# Minibinder variants against glutaredoxin arsenate reductase

The target was glutaredoxin arsenate reductase from Cyanobacteriota.

Target sequence: MKKVMFVCRRNSCRSQMAEGLAKTLGKGKINVTSSGLEASRVHPTAVKVMSEIGIDISNQTSDSLSDFKADDYDVVISMCGCGTSLPSEWVTQEVFEDWELDDPDGQPIETFHRVRDEIKEQVAKLIDRLS

Starting binder sequence: QSEEERVERMARRRLRNAKKFDYILEQYARELLGEEAARRMSKAELEELLLDYLKRRVRRYLRREQ

Structure prediction before any mutation:
């Protein structure tokens, strides 16, 4: 079973929504983790927009990428176009992708909805490519 | 069939994926050699160094799967 790391800068919005979507859509197919270049907290608006599509991320945690070992992962997804900010060990995996999604933090809820839906599409495609 | 052939195949797969992103080779070179030395090396030389690094990582991966 492939181990997947979703990473963004603060692990508050994009990577948290990706974790929730990937755990749901990839149940039984992939092992999912998320982290950030620095830890913070799960954004309450991310929790809200995810709950609107039936996915509860309120119990997920915000963690630093530095707490994980790159050798433990097979797939690394940068949410933020921040591949140039990641250590080389994280971007030289079996699969590395850089999705370059807009940062919804500080934006109206409509931006969270759009980014959530973009993530859902990309996660579904990723799971299909990994199968 | 040998373990070394398996390691090379797996490492070359990782290298092919890494090469899809121009910045990965440059980032690895800067981390390994520092900015000035990395500029002096050819792309082919850097790819060879990255391949050797990836082989070491694949060997660690295979031992953890045991």
């Amino acid at each position: 079973m492939k181990k997947v790391m979703f990473v963004c800068r603060r692990n508050s919005c994009r990577s948290q929504m990706a974790e929730g979507l990937a755990k749901t859509l990839g149940k039984g197919k992939i092992n999912v983790t998320s982290s950030g270049l620095e830890a913070s907290r799960v954004h309450p608006t991310a929790v809200k927009v995810m709950s609107e599509i039936g996915i509860d991320i309120s119990n997920q945690t915000s963690d630093s990428l530095s707490d994980f070992k790159a050798d433990d992962y097979d797939v690394v997804i940068s949410m933020c176009g921040c591949g140039t900010s990641l250590p080389s060990e994280w971007v030289t995996q079996e699969v590395f992708e850089d999705w370059e999604l807009d940062d919804p933090d500080g934006q109206p809820i409509e931006t969270f909805h759009r980014v959530r839906d973009e993530i859902k599409e990309q996660v579904a495609k990723l799971i299909d490519r990994l199968s | 069939q040998s373990e070394e052939e398996r390691v090379e195949r797996m490492a070359r797969r990782r290298l092919r994926n890494a090469k899809k992103f121009d910045y990965i080779l440059e980032q690895y070179a800067r981390e390994l050699l520092g900015e000035e030395a990395a500029r002096r090396m050819s792309k082919a030389e850097l790819e060879e160094l990255l391949l050797d690094y990836l082989k070491r990582r694949v060997r660690r991966y295979l031992r953890r799967e045991q």

All structures and binding changes here were computed rather than measured, and reflect how a structure prediction model rated each variant's interface.

## 1. Tyr28→His

Carrying Tyr28→His, the binder was predicted to bind more strongly than the starting design. The tyrosine, on binder helix 2, had rested against target Ser88, whereas histidine hydrogen-bonded to it, probably a better match for a small hydroxyl side chain. Elsewhere, binder Ile24 gained packing against target Ser88 and Thr92, and binder Leu50 against Thr92, while hydrogen bonds to target Asp98 and Thr92 were lost. This mutant became the current lead.

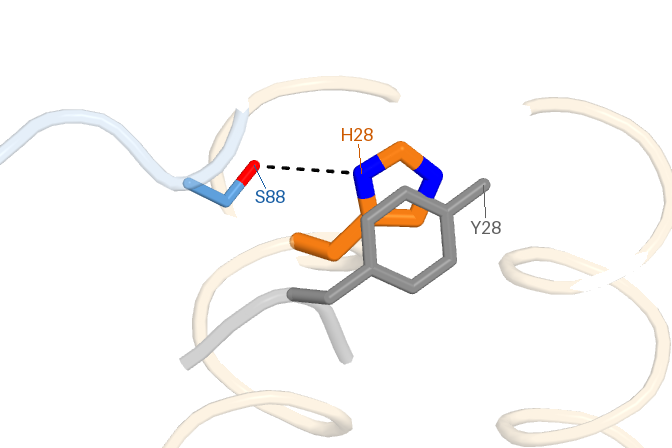
Tyr28→His beside target Ser88, with the old side chain in gray, the new one in orange and the target in blue. Only one of the repeated predictions is pictured each time, with dashes for its possible hydrogen bonds; the discussion ignores those that don't recur across predictions.

## 2. Glu31→Trp

The Glu31→Trp change seemed to hurt predicted binding. In the current lead, this helix 2 glutamate lay against target Pro87 and Ser88 and hydrogen-bonded to the serine's backbone and side chain. Tryptophan kept only the packing on Ser88, which suggested that bulk could not replace a hydrogen-bond acceptor.

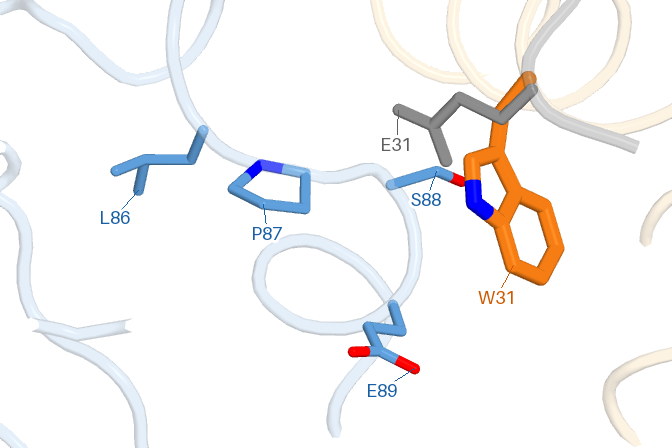
Glu31→Trp with target Leu86, Pro87, Ser88 and Glu89.

## 3. Arg64→Trp

With Arg64→Trp included, the binder was predicted to track the current lead closely. The arginine, near the end of helix 4, had hydrogen-bonded to the backbone of target Asp71, and tryptophan found no lasting partner. That bond appeared dispensable, and the mutation was not kept.

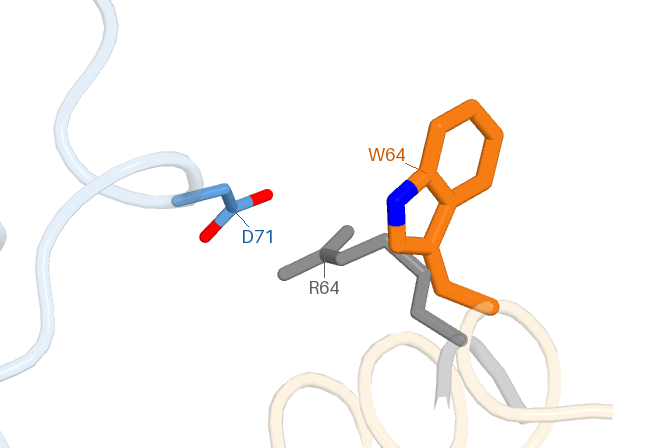
Arg64→Trp with target Asp71.

## 4. Gln27→Arg

The Gln27→Arg mutant was expected to bind more weakly than the current lead. From helix 2, glutamine had hydrogen-bonded to the backbone of target Leu86. Arginine kept that bond, added others to the backbone of target Gly83 and Thr84, and leaned on Thr84. Binder Ile24 lost contact with target Ser88 and Thr92, but that had also happened in the neutral Arg64→Trp mutant, so the contacts did not explain the decline.

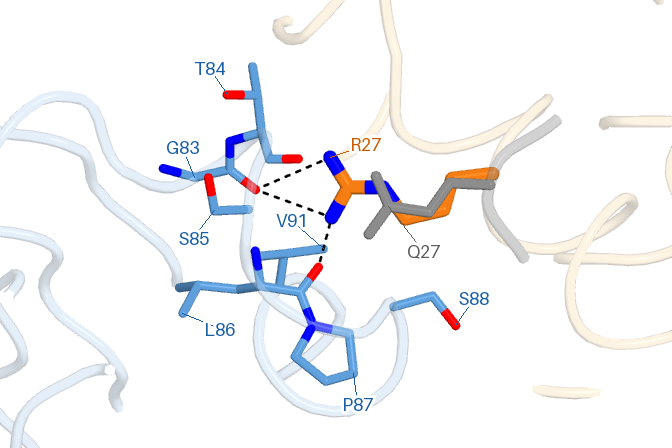
Gln27→Arg with the target stretch from Gly83 to Ser88, and Val91.

## 5. Tyr53→Arg

Carrying Tyr53→Arg, the design was modelled as a far weaker binder than the current lead. The helix 4 tyrosine had only grazed target Glu89 and Thr92. Arginine formed a salt bridge with Glu89, while binder Arg57 exchanged its hydrogen bond to the backbone of target Ala70 for one to Thr92. These shifts hardly accounted for so large a drop; the aromatic ring may have supported the binder's own fold.

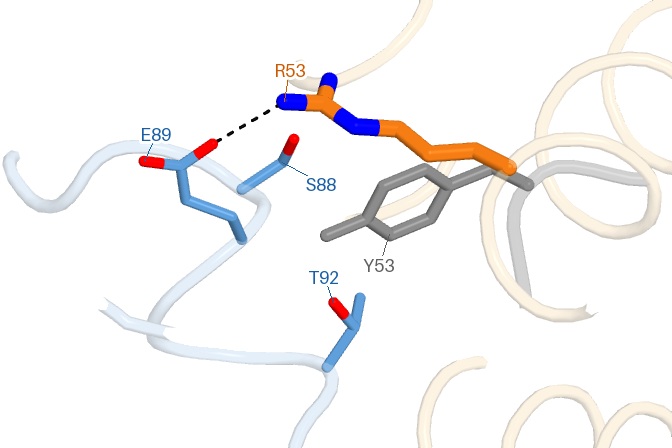
Tyr53→Arg with target Ser88, Glu89 and Thr92.

## 6. Phe21→Ile

The Phe21→Ile change appeared to hurt predicted binding badly. Phenylalanine, in the binder loop before helix 2, had packed against Phe96 on a target strand. The mutant could not be placed reliably on the target, so its contacts were unknown. A shorter, branched side chain may have been unable to reproduce the contact between aromatic rings.

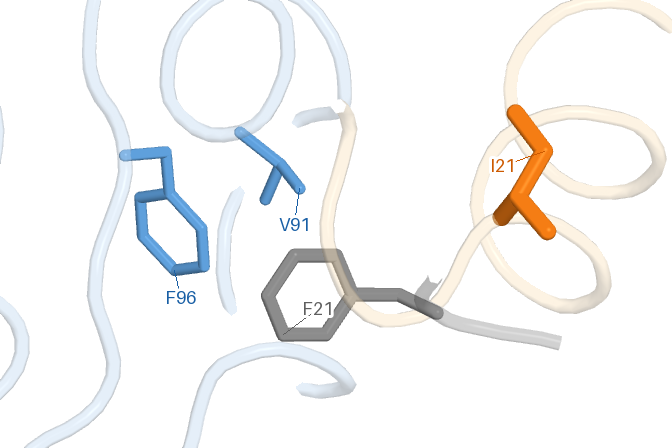
Phe21→Ile, laid onto the earlier design's pose, with target Val91 and Phe96.

## 7. Leu49→Tyr

With Leu49→Tyr present, the binder was predicted to fall far short of the current lead. This helix 4 leucine had no persistent contact with the target, yet replacing it left the binding mode uncertain. Direct contacts offered no explanation, though the larger ring may have disturbed packing within the binder.

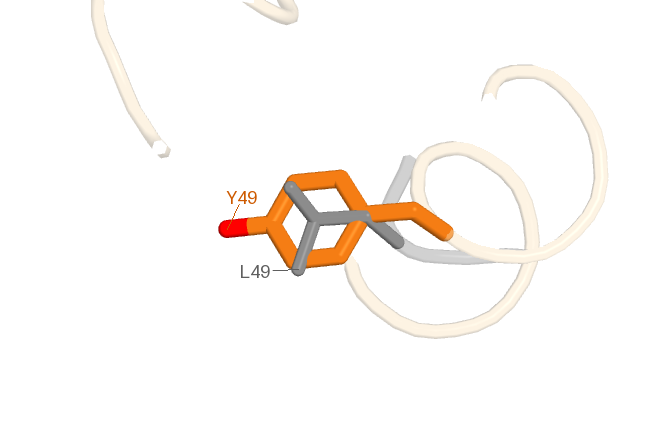
Leu49→Tyr, with no target residue near enough to be drawn.

## 8. Leu50→Arg

One would expect the Leu50→Arg mutant to bind much more weakly than the current lead. Leucine, on helix 4, had sat against target Thr92, and with arginine no dependable complex emerged. A long, charged side chain probably suited this small packing site poorly.

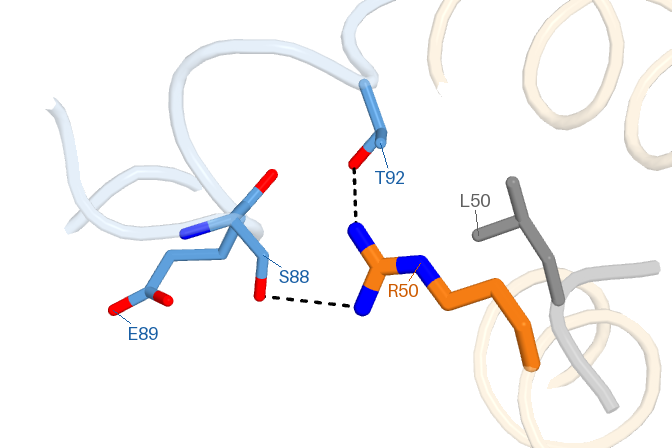
Leu50→Arg with target Ser88, Glu89 and Thr92.

## 9. Arg57→Leu

Carrying Arg57→Leu, the binder had a far lower predicted affinity than the current lead. From helix 4, arginine had formed a salt bridge with target Asp71 and hydrogen bonds to target Gln93 and the backbone of Ala70 and Glu89. Leucine merely brushed target Asp71 and Thr92. Binder Arg64 picked up a salt bridge with Asp71, but this apparently could not replace the polar network.

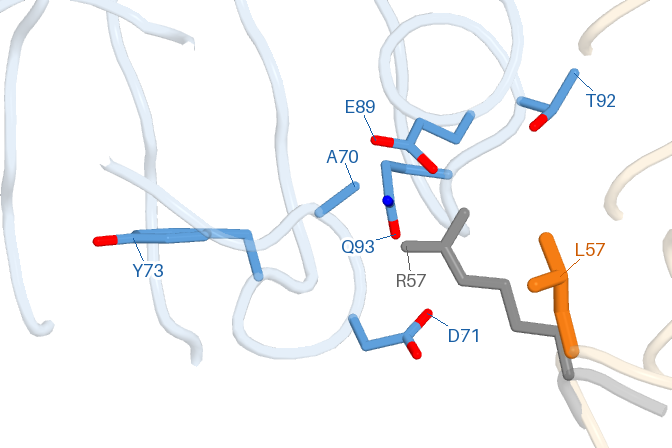
Arg57→Leu with target Ala70, Asp71, Tyr73, Glu89, Thr92 and Gln93.

## 10. His28→Glu

The His28→Glu change seemed to do severe harm to modelled binding. Histidine had hydrogen-bonded to target Ser88, while the glutamate mutant had no trustworthy placement. Because tyrosine had been tolerated here without that bond, the negative charge was a likelier cause, perhaps through repulsion from binder Glu31 or the acidic target surface.

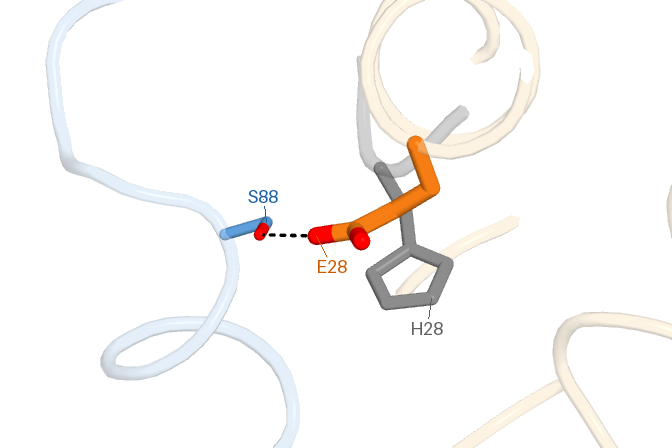
His28→Glu with target Ser88.

## 11. Glu31→Leu

With Glu31→Leu included, the binder was expected to underperform the current lead by a wide margin. Leucine could not accept the hydrogen bonds that glutamate took from target Ser88, and the binder's position on the target became uncertain. As with tryptophan, the result pointed to a need for an acceptor here.

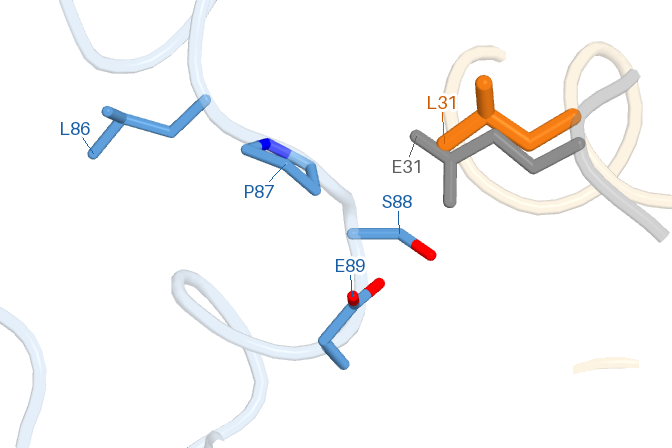
Glu31→Leu with target Leu86, Pro87, Ser88 and Glu89.

## 12. Leu54→Ala

The Leu54→Ala mutant was expected to hold the target far less tightly than the current lead. The helix 4 leucine had made only glancing contact with target Thr92, yet alanine gave no reliable complex. So light a contact explained little, and trimming the side chain may instead have left a cavity between the binder's helices.

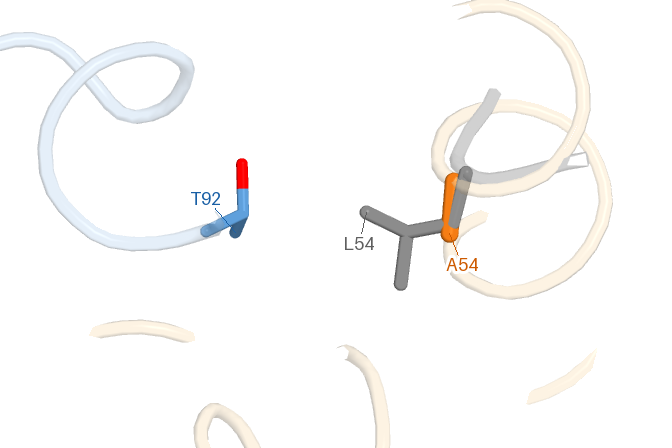
Leu54→Ala with target Thr92.

## 13. Gln27→Lys

Carrying Gln27→Lys, the design was predicted to be a stronger binder than the current lead. Lysine kept glutamine's hydrogen bond to the backbone of target Leu86, added one to that of Thr84, and lay along target Leu86, Pro87 and Ser88. Binder Arg14 and Arg57 gained contacts with target Gln93 and Thr92, respectively, while binder Ile24 lost some packing.

Since arginine had fared worse, positive charge alone was an unlikely explanation. Lysine's slimmer chain may have fitted this stretch better while presenting its amine to the backbone carbonyls. The Tyr28→His + Gln27→Lys design became the current lead.

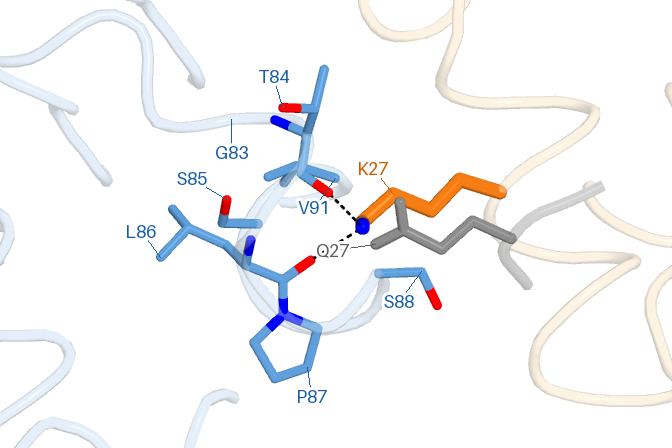
Gln27→Lys with the target stretch from Gly83 to Ser88, and Val91.

## 14. Phe21→Tyr

The Phe21→Tyr change seemed to make little difference to predicted binding. Tyrosine preserved the ring contact with target Phe96, and also touched target Asp98 and hydrogen-bonded to its backbone. Taken with the isoleucine result, this suggested that the aromatic ring mattered and the hydroxyl added little. The current lead retained phenylalanine.

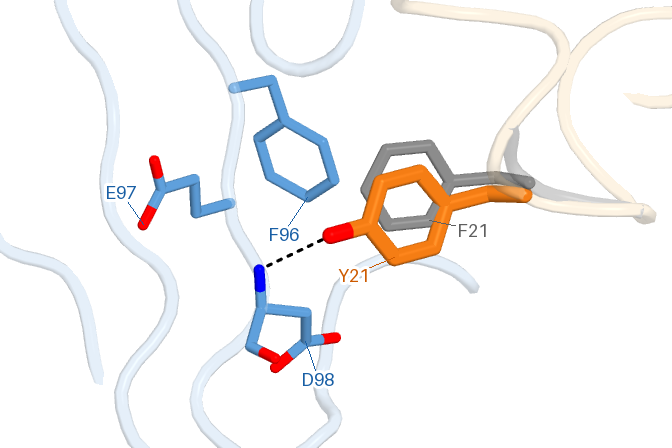
Phe21→Tyr with target Phe96, Glu97 and Asp98.

## 15. Tyr61→Lys

With Tyr61→Lys included, the binder was predicted to outbind the current lead. The helix 4 tyrosine had scarcely reached Asp74 in a target loop, whereas lysine formed a salt bridge with it. Matching this acidic patch with a positive charge apparently outweighed the loss of a salt bridge between binder Arg64 and target Asp72. The mutation joined the current lead.

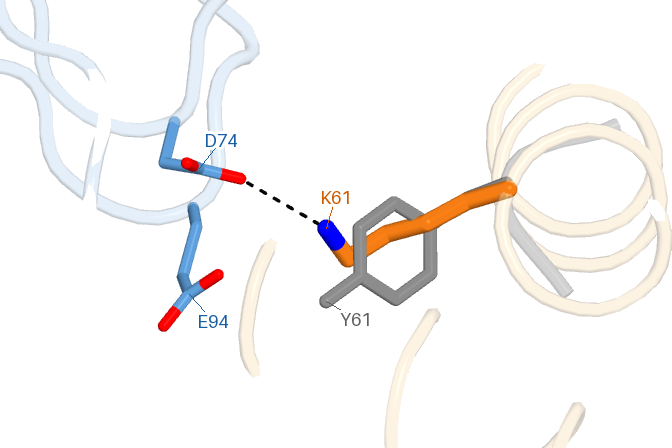
Tyr61→Lys with target Asp74 and Glu94.

## 16. Lys27→Val

One would expect the Lys27→Val mutant to bind far more weakly than the current lead. Valine still touched target Ser88, and binder His28 gained packing there, but the contact with target Pro87 and the hydrogen bonds to the Thr84 and Leu86 backbone disappeared. The likely cause was that valine lacked both lysine's reach and its donor group.

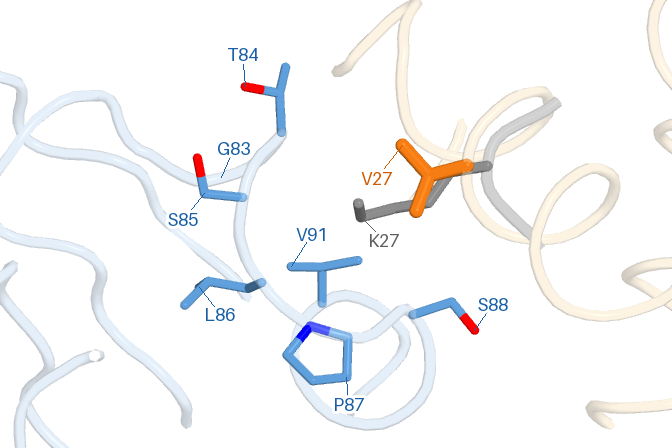
Lys27→Val with the target stretch from Gly83 to Ser88, and Val91.

## 17. Glu31→Ile

Carrying Glu31→Ile, the design was computed to be a much weaker binder than the current lead. Isoleucine only skimmed target Ser88, giving up glutamate's hydrogen bonds to it and the packing against target Pro87. Binder Lys27, Leu50 and Arg57 also lost contacts with target Ser88, Thr92 and Ala70, respectively. Every hydrophobic replacement tried here had done worse, supporting the inference that the carboxylate anchored this part of helix 2.

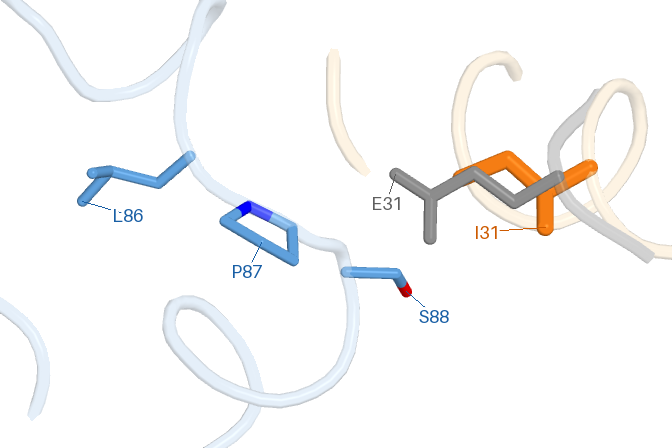
Glu31→Ile with target Leu86, Pro87 and Ser88.

## What the target wants from a binder

The best design overall carried Gln27→Lys + Tyr28→His + Tyr61→Lys. It was predicted to bind far better than the starting design, and its interface was modelled with confidence.

Final binder sequence: QSEEERVERMARRRLRNAKKFDYILEKHARELLGEEAARRMSKAELEELLLDYLKRRVRRKLRREQ

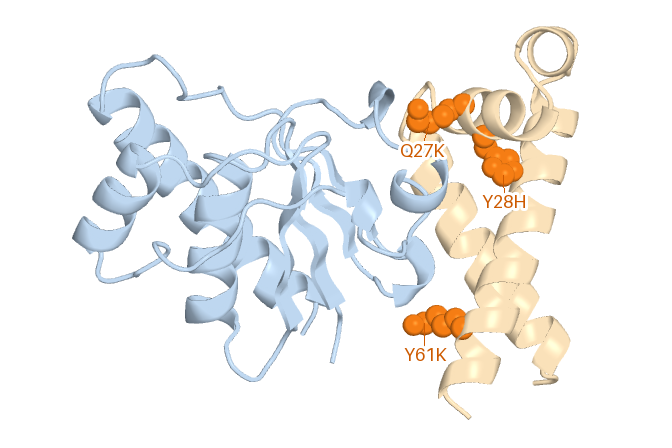
The final complex, with the target in pale blue, the binder in pale orange and the side chains from Gln27→Lys + Tyr28→His + Tyr61→Lys as orange spheres.

The predictions favored polar partners on binder helix 2 for the target stretch from Thr84 to Ser88: lysine at position 27 to bond to the backbone, and histidine at 28 and glutamate at 31 to bond to Ser88. On helix 4 they favored positive charge facing target Asp71 and Asp74, with binder Arg57 at the center of a polar network and binder Arg60 and Lys61 adding salt bridges. They also favored an aromatic ring at binder position 21 against target Phe96, and leucine at 50 against target Thr92. Binder Arg14, Tyr23 and Ile24 supplied further packing but were never varied, while position 64 tolerated losing its contact.

The predictions disfavored hydrophobic residues at binder positions 31 and 57, arginine or valine at 27, glutamate at 28, isoleucine at 21 and arginine at 50. They also argued for preserving binder Leu49, Tyr53 and Leu54, which made little or no contact with the target but may have held the binding surface in shape.